Client: The target is a C1q domain-containing protein, with this sequence: VAFYAGLKNPHEGYEVLKFDDVVPNLGNNYDATSKFTCNIPGTYFFTYHVLMRGGDGTSMWADLCKNGQVRASAIAQDADQNYDYASNSVILHLDAGDEVFIKLDGGKAHGGNSNKYSTFSGFIIYSD

The starting minibinder is: DLEEILQEVIDQYQKNGFILLKTRSLEDRYFGVFEYEDELLVIELYQKGKSPDDFSVTVAIRQ

Predicted complex (target, then binder):
Amino acid sequence: VAFYAGLKNPHEGYEVLKFDDVVPNLGNNYDATSKFTCNIPGTYFFTYHVLMRGGDGTSMWADLCKNGQVRASAIAQDADQNYDYASNSVILHLDAGDEVFIKLDGGKAHGGNSNKYSTFSGFIIYSD
Amino acid sequence: DLEEILQEVIDQYQKNGFILLKTRSLEDRYFGVFEYEDELLVIELYQKGKSPDDFSVTVAIRQ
């Protein structure tokens, strides 16, 4: 079980990030609607990197959520019109049916078409 | 070559007492999964820029 997906389109505000540029999706657990749904209970690794669309002195927050609860948070700031990344990684135990996704909690995420500027990846470490 | 860099990083962690559990490659992202004193550590290696010298290593520890 493993997936790796890029963010094609820009996002802003408060919404789930749709990483729909899917590269591998081993086990078919990642939905192009941008949620990972656990089938095999186990210990999982997730990581995400979201490029901020800067230029206006604002900040961007990107959260990794398990079943709607924030389990990891990241922030990027446009301190000098420089674009920066909000990135974090987490190891989580999941049961069957658990959903993991990345949610924008304010700010502007840069779209990159197929350039993989922003990414979301995960894989199983070991099953229960 | 990111695969060679990954092996060098793995070797360095093993010298420091980390036990390699597995590696993963997801196109242009490379991962090493380690155990140390019953803790899990995952490293991520990828090309950050256009130069072969521009790579990033990210570390995650069991929550």

How does it sit?

Consultant: All structures and binding outcomes here are predicted from modeled complexes, not measured. The binder lays its sheet across the target's strands. Binder F31, V33, L40 and V42 cover a hydrophobic patch including target F45, I91, F123 and I125. Binder D28 and R29 hydrogen-bond to target Y4, and binder E44 to target H49.

Client: What does the first trial, F31I, E44N and I61R, do?

Consultant: F31 rests against target F45, T47 and F123, E44 bonds to target H49, and I61 grazes target I91. The variant ranks worse and cannot be placed reliably. Shortening two interface side chains may be responsible, but no mutation is isolated.

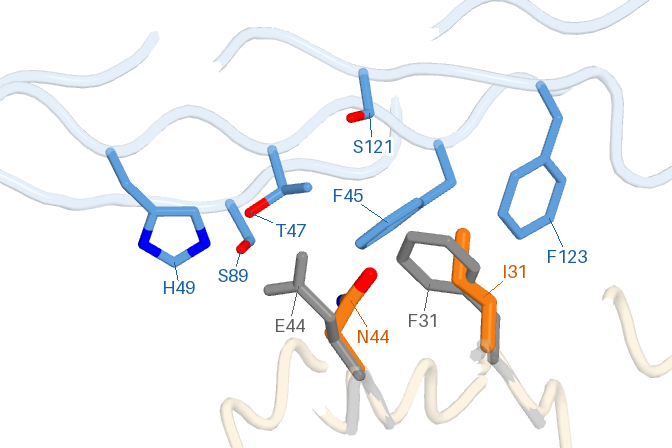
F31I and E44N overlaid on the earlier pose near target F45, H49 and F123, with old side chains gray, new ones orange and target residues blue. Dashes in these pictures mark polar contacts in a single prediction; the text counts only contacts that most of the models share.

Client: And R29Q?

Consultant: R29 lies against target Y4 and hydrogen-bonds to it. Computed binding goes up, making this the baseline. Glutamine still touches Y4 but bonds to target T119 and S121. A shorter side chain without positive charge probably suits this polar spot.

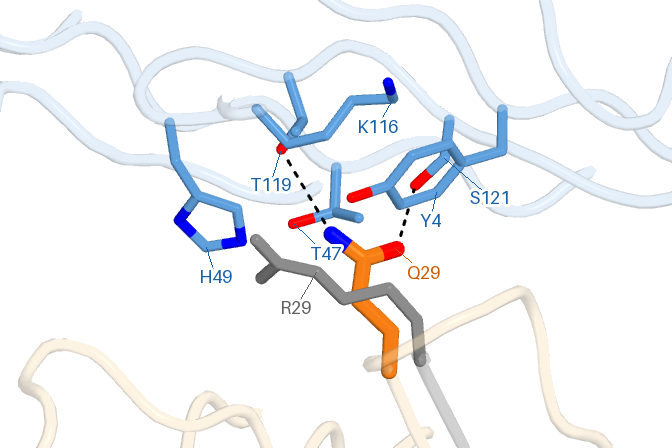
R29Q with target Y4, T119 and S121.

Client: What about E44Q?

Consultant: In the baseline, E44 hydrogen-bonds to target T47 and H49. The mutation is predicted to be severely damaging, leaving no dependable pose. Glutamine is nearly the same size, so the lost negative charge may matter.

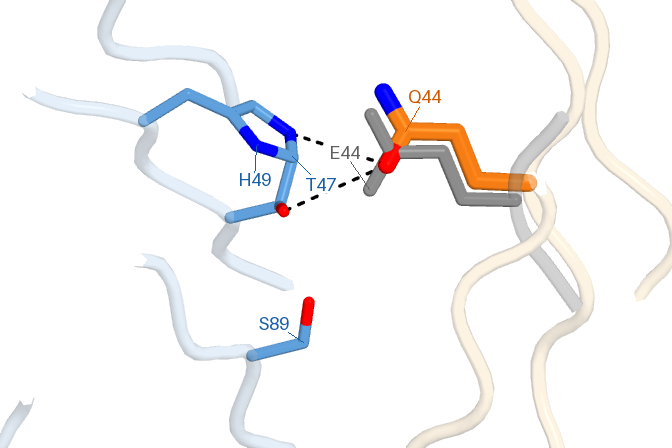
E44Q with target T47, H49 and S89.

Client: I61V?

Consultant: I61 only brushes target I91. The mutation is predicted to be tolerated, and the baseline stays. Valine makes the same glancing contact, so the extra carbon seems to contribute little.

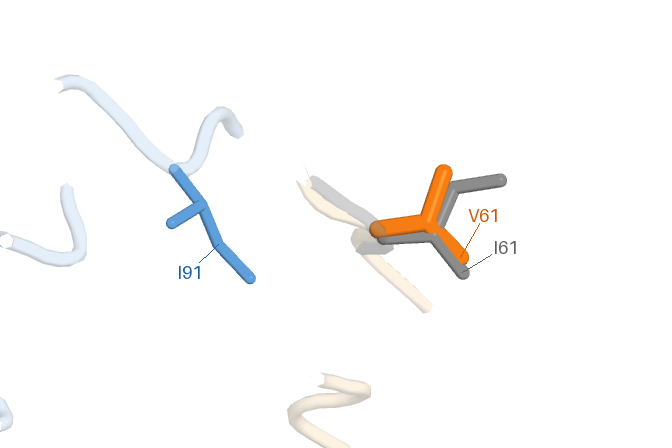
I61V beside target I91.

Client: How about I5R, E8R and E39Y together?

Consultant: I5 and E8 are in the binder's helix and E39 is in a strand, none consistently touching the target. The variant scores above the baseline and replaces it. The new residues also stay clear, although binder K22 gains a bond to the backbone of target I124, and binder T58 takes over from A60 against target F45 and S89. The effect looks indirect, and no single mutation can be credited.

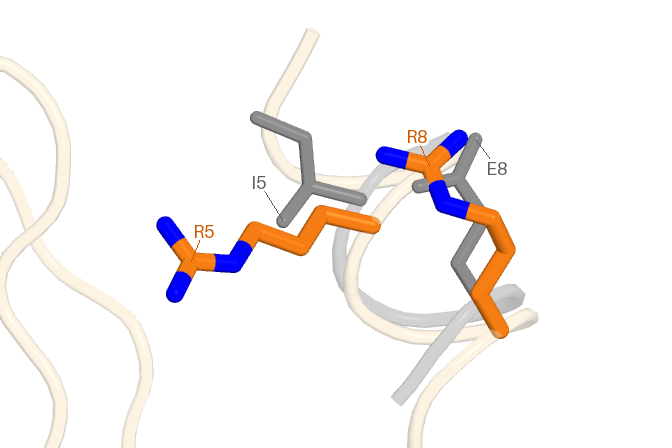
I5R and E8R, with no target residue close enough to draw.

Client: What happens with F31Y?

Consultant: F31 sits against target F45, T47 and F123. Computed binding goes down. Tyrosine keeps those neighbors, so the likely cost is putting a hydroxyl into a largely hydrophobic site.

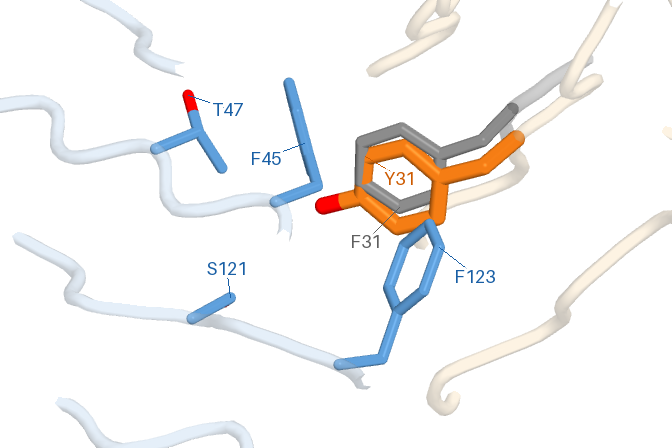
F31Y among target F45, T47 and F123.

Client: And Y46F?

Consultant: Y46 leans on target H49. This ranks worse than the baseline. The ring still meets H49, but binder Q29 loses its bond to target T119. The hydroxyl may help organize this polar area.

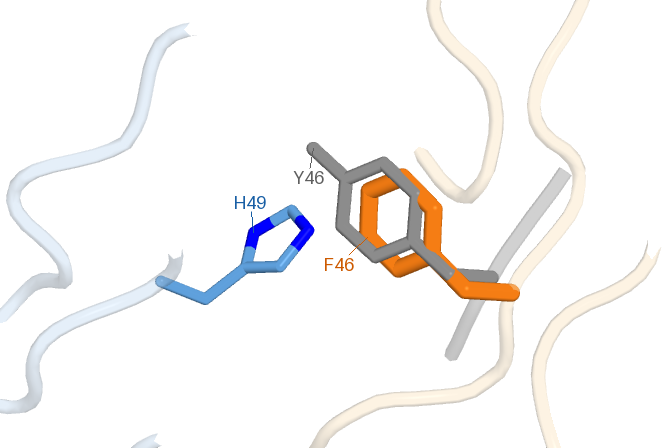
Y46F beside target H49.

Client: What does E27M do?

Consultant: E27, in a binder loop, contacts target Y4 and V23. The mutation is predicted to be advantageous and is carried forward. Methionine keeps both contacts and reaches target P24. A flexible nonpolar chain plausibly suits these residues better than a carboxylate.

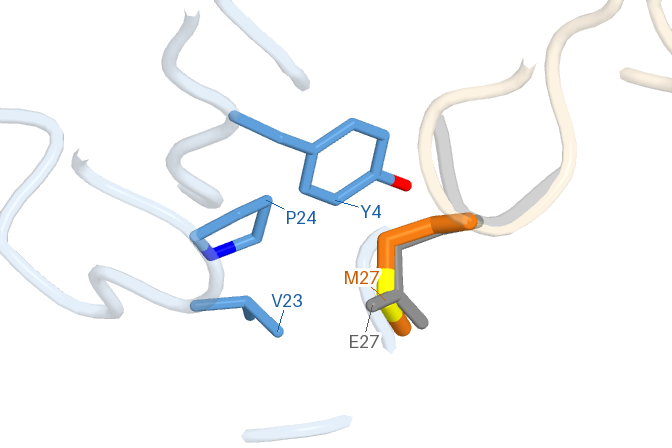
E27M with target Y4, V23 and P24.

Client: What about L26I, V42R, V59I and Q63Y?

Consultant: L26 touches target Y4, and V42 covers target F45 and I91. V59 skims target I91, and Q63 skims target H93 and Y126. The variant scores far below the baseline, with no trustworthy pose. V42R is the natural suspect, since it brings a bulky charge into the hydrophobic patch, but the other mutations could contribute.

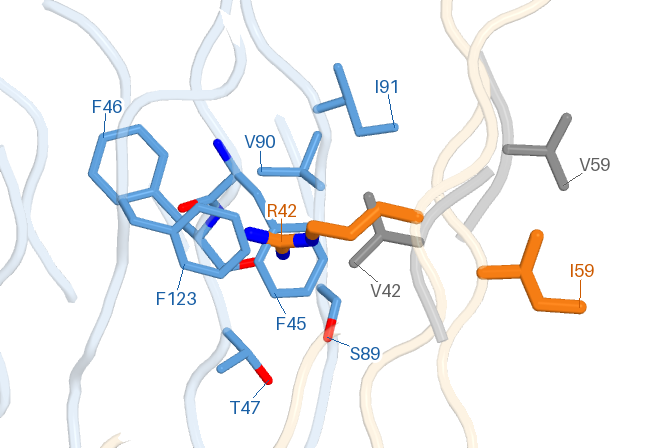
V42R and V59I overlaid on the earlier pose near target F45, V90 and I91.

Client: How does E44Q fare on this baseline?

Consultant: E44 still bonds to target T47 and H49. Computed binding goes down sharply. Glutamine only grazes them, and binder Q29 loses its bond to target T119, suggesting that the acid steadies neighboring contacts too.

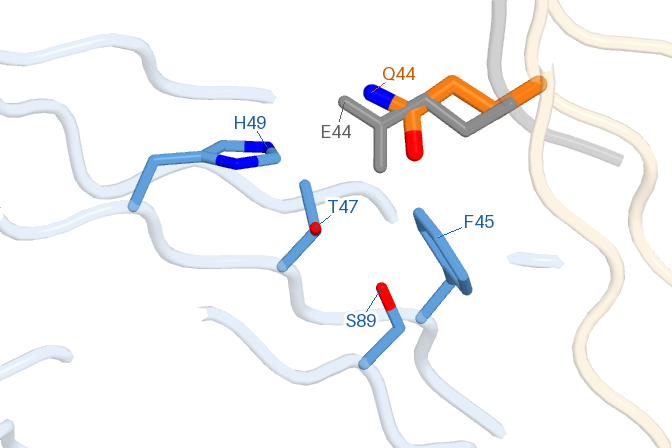
E44Q with target F45, T47, H49 and S89.

Client: And Q29E?

Consultant: Q29 touches target Y4 and bonds to target T119 and S121. The variant ranks about level and is not adopted. Glutamate keeps these contacts, probably because it too can accept hydrogen bonds from hydroxyls.

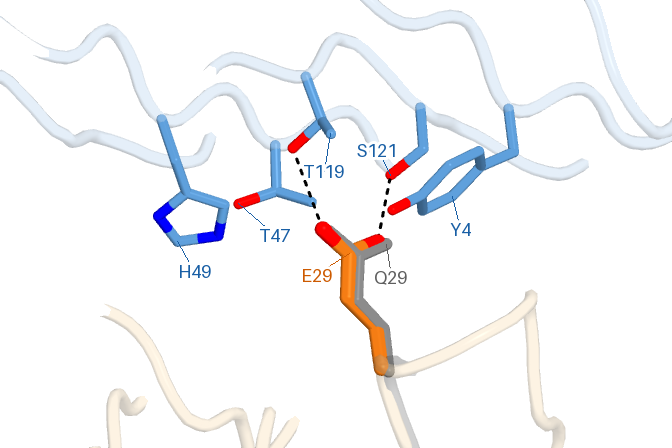
Q29E with target Y4, T119 and S121.

Client: What about L6N, R24E, E44Q and K48L?

Consultant: L6 makes no lasting target contact, R24 rests on target F123, and E44 bonds to target T47 and H49. K48 touches target H49 and Y85 and bonds to the backbone of target K116. The set is predicted to be heavily damaging. E24 still meets F123, but Q44 hardly engages, L48 disengages, and binder D28 lets go of target Y4. E44Q could account for much of this, given its effect alone.

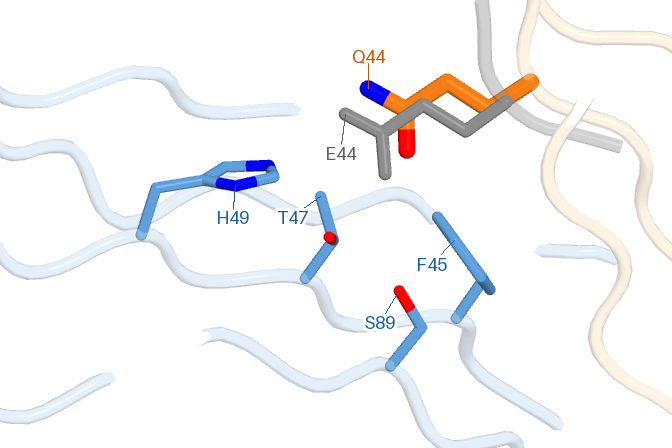
E44Q near target T47, H49 and S89.

Client: T23I?

Consultant: Binder T23 has no persistent contact with the target. Computed binding is essentially unchanged, so the baseline stands. Isoleucine finds no partner either, which probably explains the indifference.

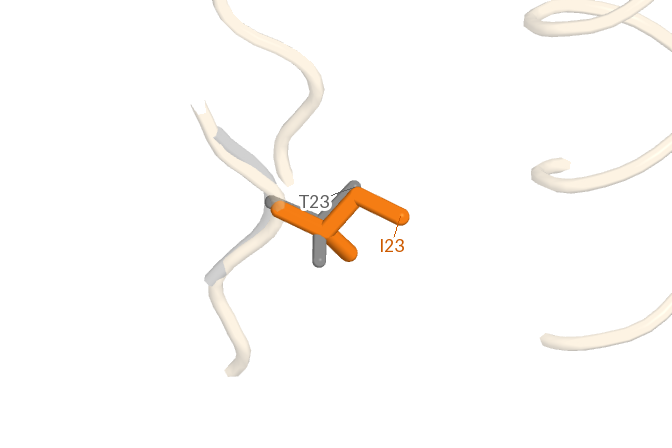
T23I, with no target residue close enough to draw.

Client: And Q29E, K48L and S56K?

Consultant: Q29 bonds to target T119 and S121, K48 holds target H49, Y85 and the K116 backbone, and S56 brushes target S89. The combination ranks worse. E29 loses the T119 bond, L48 keeps H49 and Y85 without the backbone bond, and K56 meets target N88. Since Q29E alone is neutral, suspicion falls on the other mutations or their combination.

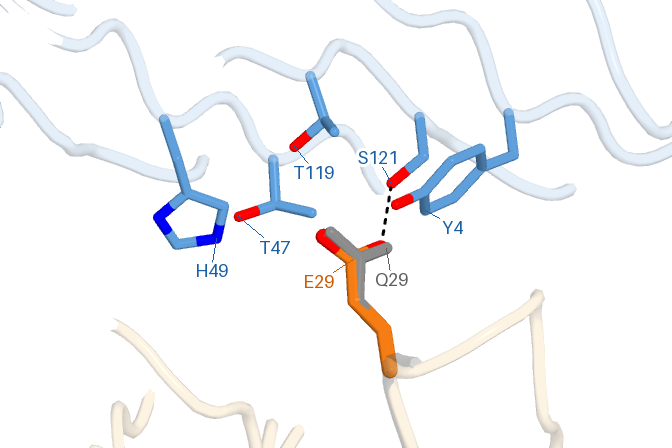
Q29E near target Y4, T119 and S121.

Client: What about E4R, R24M, Q29E and E44Q?

Consultant: Binder E4 sits away from the interface, and R24 lies on target F123. Q29 bonds to target T119 and S121, and E44 to target T47 and H49. Computed binding goes up, and all four mutations enter the baseline. R4 stays clear, M24 covers F123, E29 keeps the S121 bond, and Q44 now bonds to T47 and H49. Binder K48 gains a bond to target Y4. Perhaps E29 supplies the negative charge near H49 that E44Q removes, though this trial cannot separate the contributions.

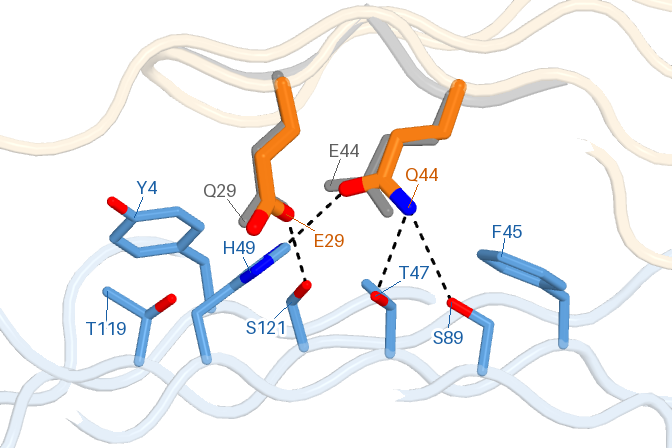
Q29E and E44Q with target Y4, T47, H49 and S121.

Client: And D54R?

Consultant: D54, on a binder strand, has no regular target partner. The mutation is predicted to be advantageous and joins the baseline. Arginine has no partner either, while binder E29 shifts from target Y4 and S121 to bond with target H49. The contacts offer no direct explanation for the gain.

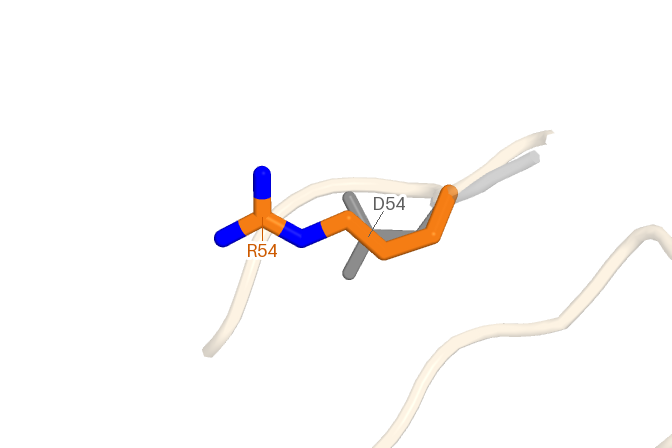
D54R, with no target residue close enough to draw.

Client: What does K48L do alone?

Consultant: K48 now bonds to target Y4 and T119 and lies along target H49 and Y85. The variant scores below the baseline. Leucine retains H49 and Y85 but cannot make those bonds, and binder D28 loses its bond to Y4. Lysine's amine appears to matter.

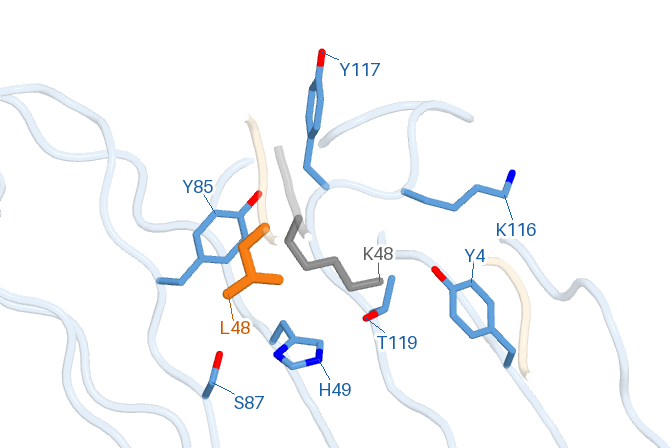
K48L with target Y4, H49, Y85 and T119.

Client: And K48N?

Consultant: It replaces the same lysine, which spans target Y4, H49, Y85 and T119. This ranks far worse. Asparagine touches only Y85, probably being too short to provide either the bonds or the broad nonpolar contact.

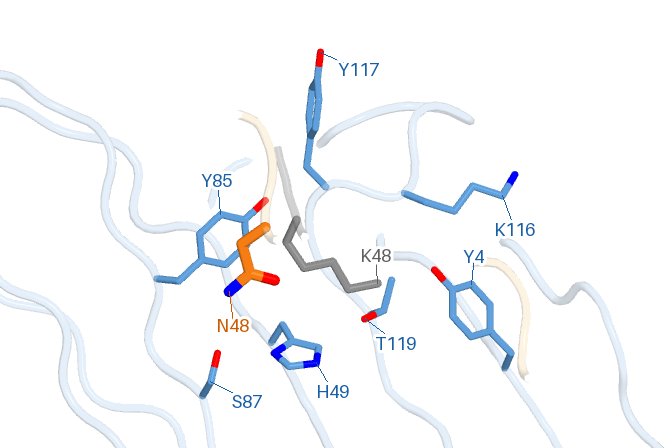
K48N with target Y4, H49, Y85 and T119.

Client: Which design comes out best overall?

Consultant: The baseline reached with D54R, whose computed binding is far above the start's. It carries E4R, I5R, E8R, R24M, E27M, R29E, E39Y, E44Q and D54R.

Its sequence is: DLERRLQRVIDQYQKNGFILLKTMSLMDEYFGVFEYEDYLLVIQLYQKGKSPDRFSVTVAIRQ

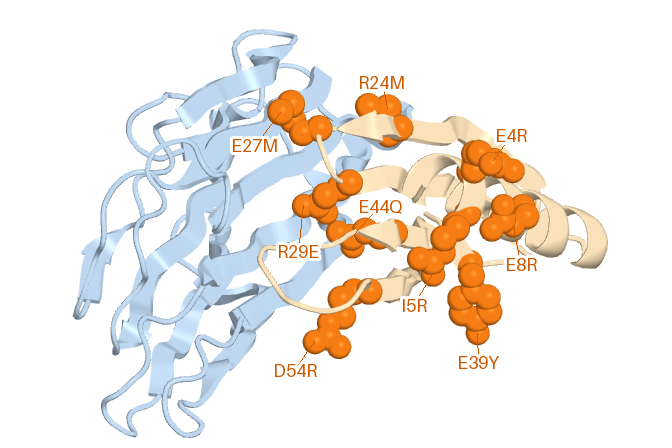
The final complex, with the target pale blue, the binder pale orange and side chains that differ from the start as orange spheres.

Client: So what does this target want from a binder?

Consultant: The predictions favor hydrophobic cover for target F45, I91, F123 and I125, supplied by binder M24, F31, V33, L40 and V42, with K22 bonding to the adjacent target backbone. Near target Y4 and V23, they favor methionine at binder position 27, beside a hydrogen-bonding D28.

Around target H49, they favor tyrosine at binder position 46, a long lysine at 48, and apparently an acid at 29 or 44. Glutamine at 44 fares well only in a combination that includes E29.

They disfavor arginine at 29, a hydroxyl on the ring at 31, leucine or asparagine at 48 and, less certainly, a bulky charge at 42.